How does a small protein grip a surface where oily side chains sit right beside negative charges? Covering the oily parts is generally favorable, but taking water away from a charge has a cost. That is the problem posed by this site on the [ribosomal protein bS18]-alanine N-acetyltransferase from Shewanellaceae.

The target: MKIEALGQHDAPNMAFIESEAHSHPMSEGALADCFGPLYRCSGLYRDDVLLGFAIVQQIVDEATLFDICVLPSAQGKGLGKLLLEQVIADAQNHGAQVLMLEVRASNMAAIGLYQRLGFTEIGRRKGYYPTIDGREDAVLMDLRLDTAD

The starting design, a 72-residue minibinder: ENLPHRKATPAETAFLKEELRFHQARYADIRRRIARLERQGGGRRTAEYESLKQEEFFAIGIMAHINAWLNV

The predicted pose of the binder on its target:
């Protein structure tokens, strides 16, 4: 397993994983916009095959996990946790004071993972996410960084 | 968070002003392309339109976040 930075040329592979992992995926065009100076994109590889990725936006000292996904055939093996741990370490290394995220309220597995890694719920956005039948709330969570010194 | 938002340094401010200009230009381009599709029959039902609406959403968020730093 190897985690490496992704570039804009990786967007088609990321779009494939995105479409397989999410019911309402980011388009390839939206993904392509996530490679400017405000972004860090990380890919998880096994034997040179991209299995998952994460997108972090950082503005000054405030980082946001924009997206994290793992190819469904590779899920259930702790790879999301591995990616998220790297995301946290990278945010600390880039001077972030906080790492924020938004997650579907129904995604109890992801919320549980975030809580085990120290994220806490800070709010909710009513009807933020589309569903097949309507809308679903977003749970807003954050992780305080730079608490060691 | 109980701590107040800190001031951007001069270097951070200069960087953010450049980023704001870039994203404002990107936003204007996105809006122009959306408007073109809205004038076409069936344009709102295209994959291009859906992608542009997502891109618009992200650009608005970025500009708002940068402006919060620049106006604090």
């Amino acid at each position: 397993m190897k985690i490496e930075a992704l570039g804009q040329h990786d967007a088609p592979n990321m779009a494939f994983i995105e479409s397989e992992a999410h019911s309402h995926p980011m388009s390839e065009g939206a993904l392509a916009d996530c490679f400017g100076p405000l972004y860090r994109c990380s890919g998880l590889y096994r034997d040179d095959v991209l299995l998952g990725f994460a997108i972090v936006q950082q503005i000054v000292d405030e980082a946001t996990l924009f997206d994290i996904c793992v190819l469904p055939s590779a899920q259930g093996k702790g790879l999301g946790k591995l990616l998220l741990e790297q995301v946290i370490a990278d945010a600390q290394n880039h001077g972030a004071q906080v790492l924020m995220l938004e997650v579907r309220a129904s995604n109890m597995a992801a919320i549980g993972l975030y809580q085990r890694l120290g994220f806490t719920e800070i709010g909710r956005r009513k009807g933020y996410y589309p569903t097949i039948d309507g809308r679903e709330d977003a749970v807003l969570m954050d992780l305080r960084l730079d608490t060691a010194d | 968070e109980n701590l107040p938002h800190r001031k951007a340094t001069p270097a951070e401010t200069a960087f953010l002003k450049e980023e704001l200009r870039f994203h404002q230009a990107r936003y204007a381009d996105i809006r122009r392309r959306i408007a073109r599709l809205e004038r076409q029959g069936g344009g709102r039902r295209t994959a291009e339109y859906e992608s542009l609406k997502q891109e618009e959403f992200f650009a608005i968020g970025i500009m708002a976040h940068i402006n919060a730093w620049l106006n604090v």

Every structure and binding verdict here comes from computation, not measurement. The binder meets the target with an N-terminal loop and two helices. Each step makes one or more replacements in the current lead, initially the starting design.

Q: The binder's His5, in the loop, hydrogen-bonds to the target's Glu62. Is predicted binding diminished in the H5R variant?

A: No, it is enhanced. Arg5 forms a salt bridge with Glu62, and a dependable positive charge probably suits that carboxylate better than a mostly neutral histidine does. H5R is carried forward.

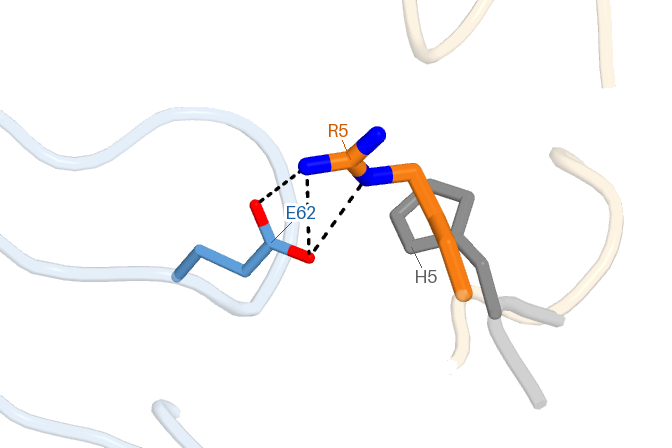
H5R beside target Glu62, with the old side chain gray, the new one orange and the target's residues blue. Dashes in these pictures mark polar contacts in a single prediction; the text follows the consensus of the predictions, so the two can differ.

Q: Binder Leu3, in the loop, touches target Val98 and Arg144. On helix 2, Phe58 rests against target Met26, Ala30 and Phe66, while His65 touches Ile59 and hydrogen-bonds to Glu62. Would L3F, F58I and H65F together be worth keeping?

A: No, predicted binding declines sharply. The binder cannot be placed reliably, so there are no new contacts to read. Phenylalanine cannot supply the hydrogen bond of His65, which may contribute.

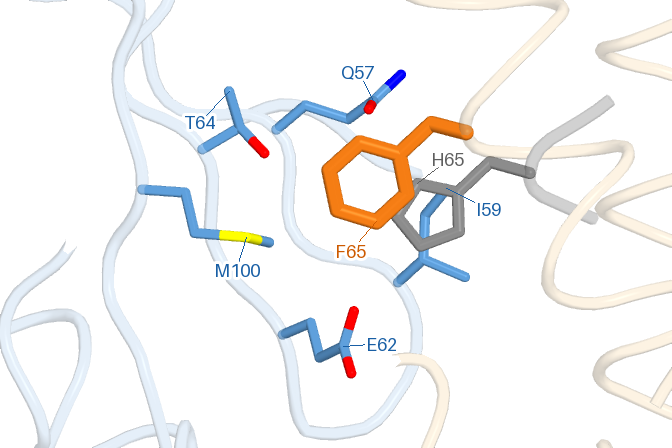
H65F among target Gln57, Ile59 and Glu62.

Q: On helix 1, Glu12 grazes target Val60, and Glu19 lies against target Pro37 and Leu38. Does binding rise after E12H and E19R, combined with F58L at the target's Met26 patch?

A: No, it is predicted to fall steeply. Again no trustworthy arrangement emerges, and the blame cannot be assigned to any one replacement.

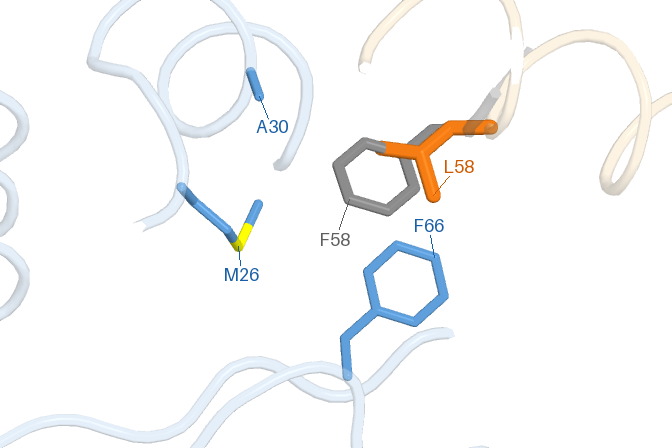
F58L laid onto the earlier design's pose, with target Met26, Ala30 and Phe66.

Q: Phe15, on helix 1, also touches target Pro37 and Leu38. If F15Y were made, would binding suffer?

A: Yes, modelled binding suffers badly. Tyr15 keeps both partners and adds a hydrogen bond to the Pro37 backbone, so the contacts don't explain the drop. Perhaps the hydroxyl is costly to bury here.

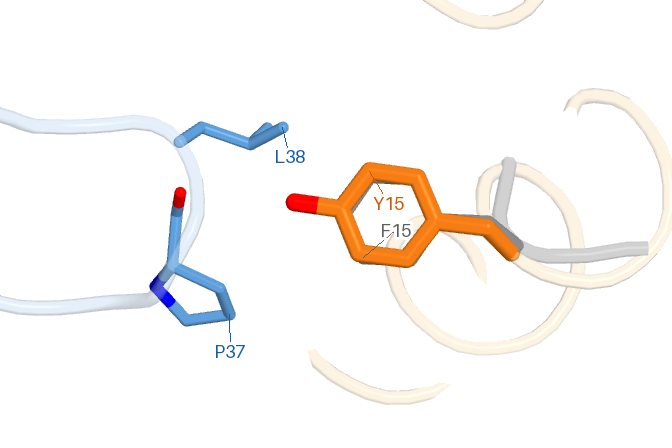
F15Y beside target Pro37 and Leu38.

Q: The binder's His65 sits against target Ile59 and hydrogen-bonds to Glu62. How does H65M change affinity?

A: The prediction is a large decrease. Met65 still touches Ile59 but gives up the hydrogen bond, and binder Phe57 loses target Tyr128. A nonpolar side chain apparently does only part of the job beside this acid.

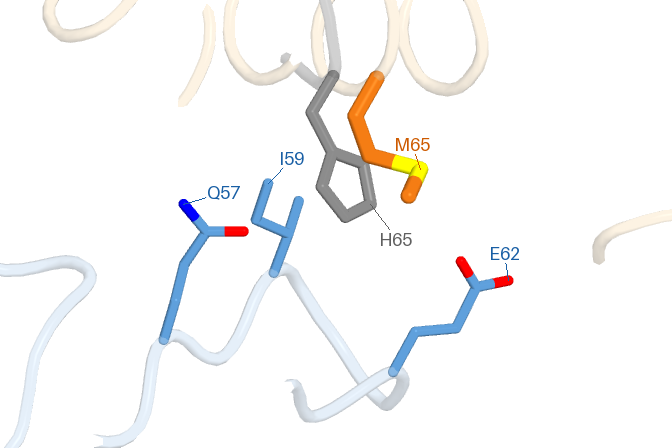
H65M with target Gln57, Ile59 and Glu62.

Q: Gln54, on helix 2, hydrogen-bonds to the target's backbone at Pro25 and Ser27 and to the Ser27 side chain, and touches Met26. Is binding diminished in the Q54R variant?

A: Yes, computed binding is diminished. Arg54 bonds to the backbone of target His24 and Pro25 but leaves Met26 and Ser27, and binder residues 55, 58 and 62 lose some of their packing. Arginine may be too long to let the helix settle.

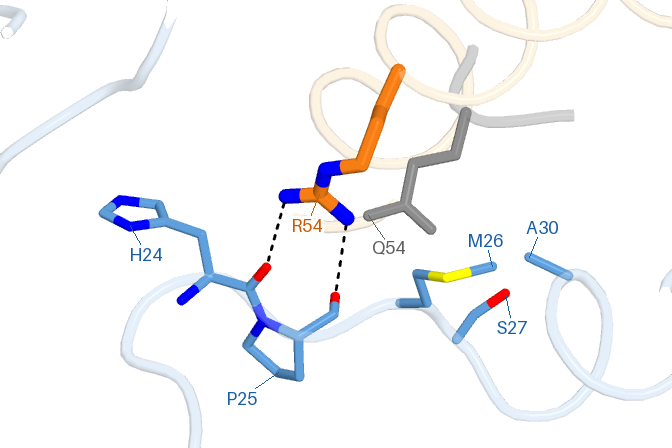
Q54R near target His24, Pro25, Met26 and Ser27.

Q: Binder Glu1 has no lasting partner, Leu3 touches target Val98 and Arg144, and Glu19 meets target Pro37 and Leu38. Would E1S, L3Y and E19Q be worth adopting?

A: Yes, predicted binding improves, and all three join the current lead. Ser1 stays free, while Tyr3 and Gln19 keep the old partners. A broader ring at position 3 or a neutral amide against the nonpolar patch could help, but their effects are not separated.

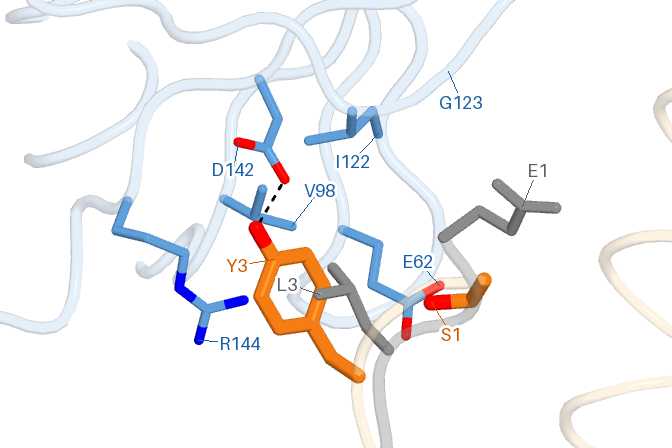
L3Y and E1S, with target residues including Val98, Asp142 and Arg144.

Q: Binder Asn2 makes no regular contact, Gln19 touches target Pro37 and Leu38, and Trp69 on helix 2 covers target Ile59 through Glu62. Does binding rise after N2V, Q19L and W69M?

A: No, it falls in the prediction. Val2 remains unengaged, Leu19 loses Pro37 and Met69 loses Asp61. Binder Phe15 also shifts from Pro37 and Leu38 to the target's Val60. Thinner coverage of these loops is a possible cause.

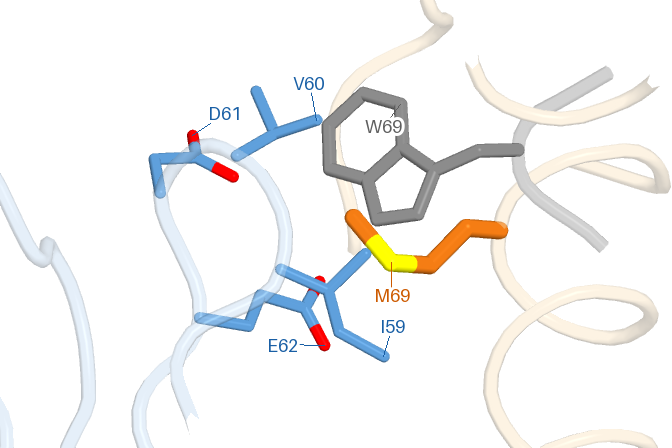
W69M against target Ile59, Val60, Asp61 and Glu62.

Q: If Q19V alone were made, replacing the glutamine beside target Pro37 and Leu38, would binding suffer?

A: Yes, it is expected to suffer. Val19 reaches only Leu38. A short, branched side chain may be a poor substitute for glutamine's flexible amide, and valine is generally less comfortable in a helix.

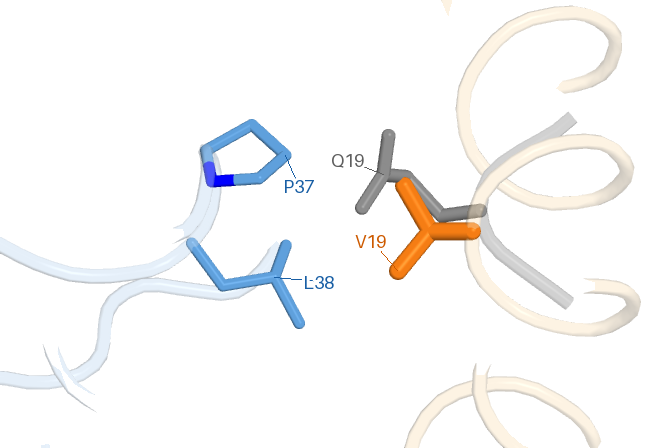
Q19V beside target Pro37 and Leu38.

Q: Binder Phe15 touches target Pro37 and Leu38. On helix 2, Glu55 lies over target Gly29 and Ala30, near Asp33, and Ile62 meets target Tyr39. How do F15M, E55D and I62N change affinity?

A: Together they lower predicted affinity. Met15 keeps the old partners, Asp55 hydrogen-bonds to target Ser27, and Asn62 bonds to target Tyr39 and Gln57 and touches Phe66. However, binder Arg6 loses its salt bridge to Asp61, and binder Ser51 its bond to Ser27. The new bonds may not repay those losses.

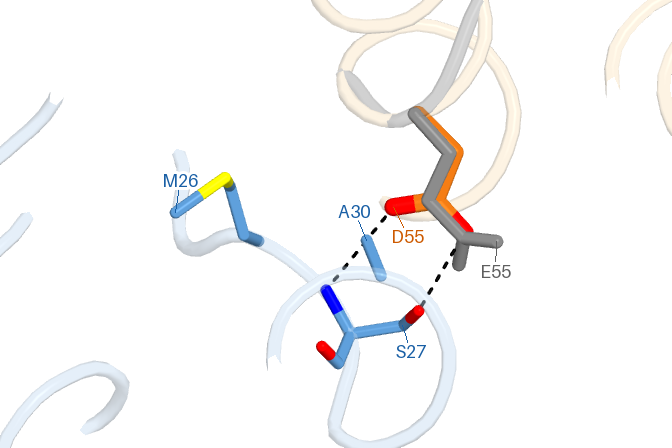
E55D with target Met26, Ser27 and Ala30, the old binder laid onto the new pose.

Q: The current lead still sets Phe15 against target Pro37 and Leu38. Is binding diminished in the F15L variant?

A: No, predicted binding is enhanced, and F15L is kept. Leu15 touches only Pro37, while binder Ile66 picks up Leu38 and binder Leu16 leaves target Val60. A compact nonpolar residue may give helix 2 room to approach.

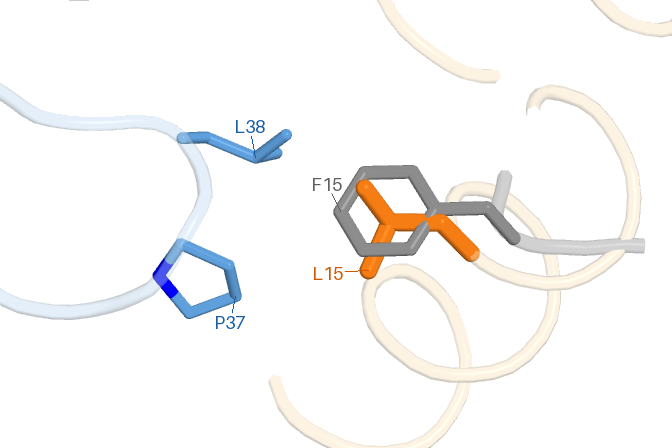
F15L beside target Pro37 and Leu38.

Q: With Leu15 in place, binder Gln19 still touches target Pro37 and Leu38. Would Q19V be worth keeping in this setting?

A: No, computed binding declines. This time Val19 retains both partners, so losing Pro37 cannot be the whole explanation for valine. Binder Ser51 and Gln54 lose hydrogen bonds to the target's Ser27 side chain, suggesting a shift in how the binder sits.

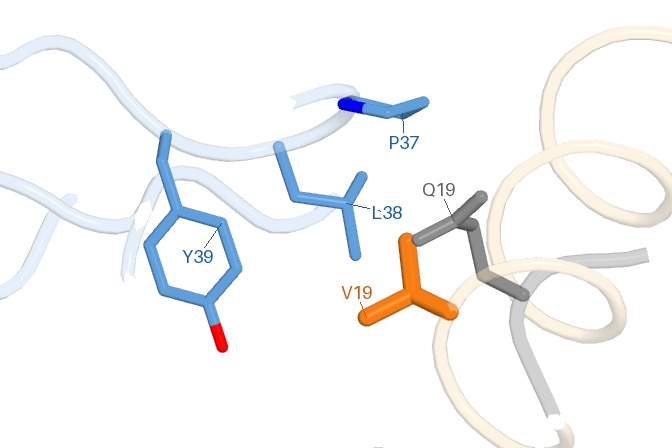
Q19V with target Pro37, Leu38 and Tyr39.

Q: The ring of binder Phe58 lies against target Met26, Ala30 and Phe66. Does binding rise after F58V?

A: No, the prediction stays about flat, and the current lead keeps Phe58. Val58 only brushes target Met26, Cys34 and Tyr39, so the ring seems less important than its contacts suggest. The earlier steep drops involving F58I and F58L may owe more to the accompanying replacements.

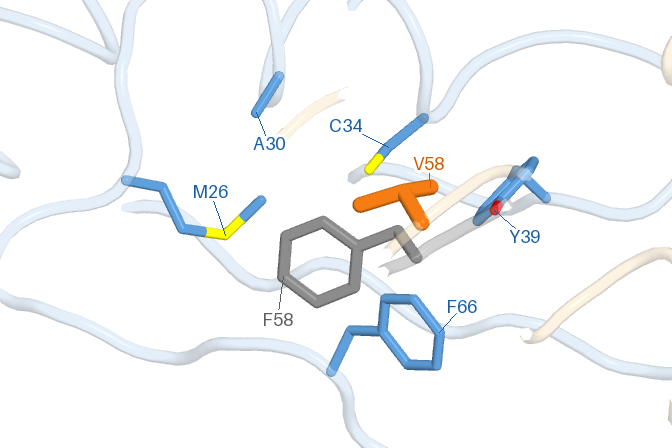
F58V among target Met26, Ala30, Cys34, Tyr39 and Phe66.

Q: Binder Tyr3 now touches target Val98 and Arg144 and hydrogen-bonds to Asp142. Phe58 covers the target's Met26 patch, and His65 meets its Ile59 and Glu62. If Y3L, F58D and H65R were made, would binding suffer?

A: Yes, modelled binding suffers. Arg65 keeps Ile59, forms a salt bridge with Glu62 and bonds to target Gln57 and Thr64. But Leu3 disengages, Asp58 scarcely reaches target Ala30, and binder Gln54 loses hydrogen bonds. An acid facing a nonpolar patch is a plausible cost, though it is not tested alone.

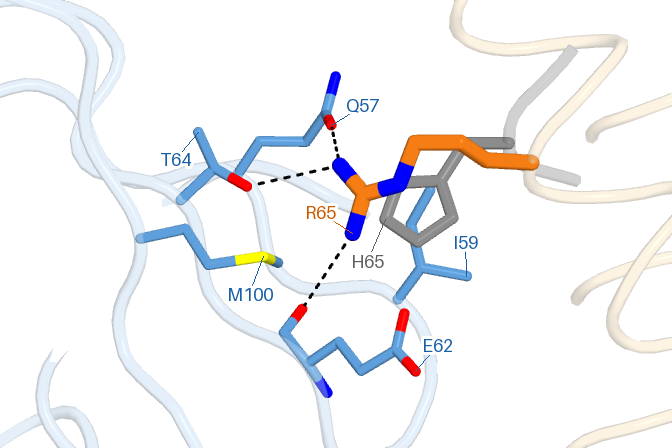
H65R among target Gln57, Ile59, Glu62 and Thr64.

Q: Binder Glu55 touches target Gly29 and Ala30, close to the similarly charged Asp33. How does E55R change affinity?

A: It raises predicted affinity and is carried forward. Arg55 keeps that packing and forms a salt bridge with Asp33, which binder Arg26 also engages more closely. Turning repulsion into attraction probably outweighs binder Tyr3 losing target Asp142.

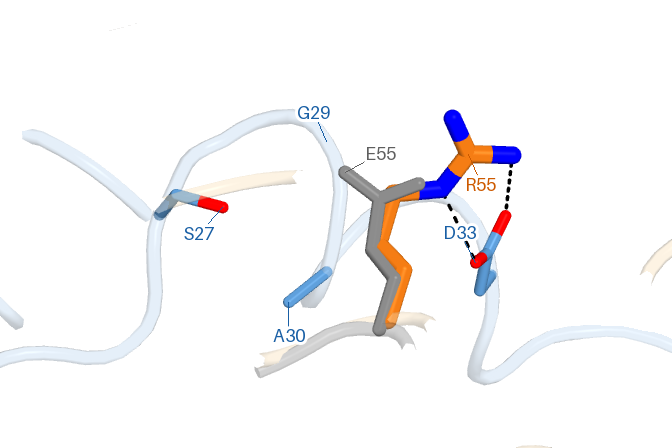
E55R with target Ser27, Gly29, Ala30 and Asp33.

Q: Phe57, on helix 2, leans against target Tyr128. Is binding diminished in the F57Y variant?

A: No, predicted binding is about the same, and Phe57 stays. Tyr57 keeps the contact and adds a hydrogen bond to Tyr128, which may merely replace one with water.

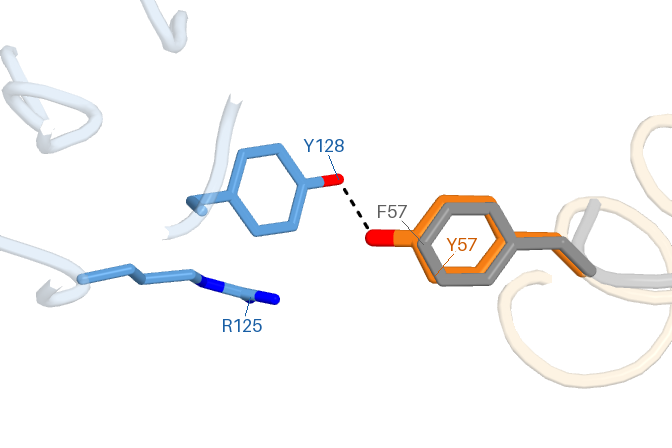
F57Y near target Arg125 and Tyr128.

The best design of the series carries E1S, L3Y, H5R, F15L, E19Q and E55R. It ranks far above the start in predicted binding, and its interface is modelled with confidence.

Its sequence: SNYPRRKATPAETALLKEQLRFHQARYADIRRRIARLERQGGGRRTAEYESLKQREFFAIGIMAHINAWLNV

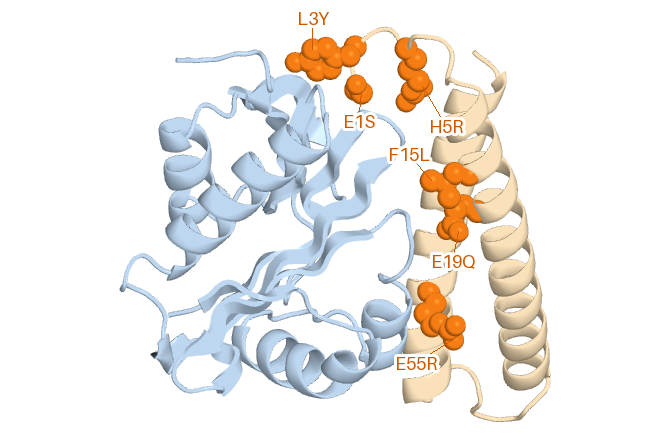
The final complex, with the target pale blue, the binder pale orange and side chains that differ from the start as orange spheres.

So what does this target want? The predictions favor arginines facing its acids: binder position 5 for Glu62 and 55 for Asp33, alongside the existing Arg6 and Arg26. They favor glutamine at 54 against the target's Pro25 to Ser27 loop, and histidine at 65, which both packs and hydrogen-bonds. Beside target Pro37 and Leu38, they favor leucine at 15 and glutamine at 19. Binder Tyr3, Ile62 and Trp69 supply further packing, though they are varied only alongside other positions.

The predictions disfavor tyrosine at 15, valine at 19, arginine at 54, methionine at 65 and an acid at 55, while tolerating tyrosine at 57 and valine at 58. An extra hydrogen bond does not by itself earn a better prediction here, so aim to match the target's charges while preserving the polar contacts that helix 2 already makes.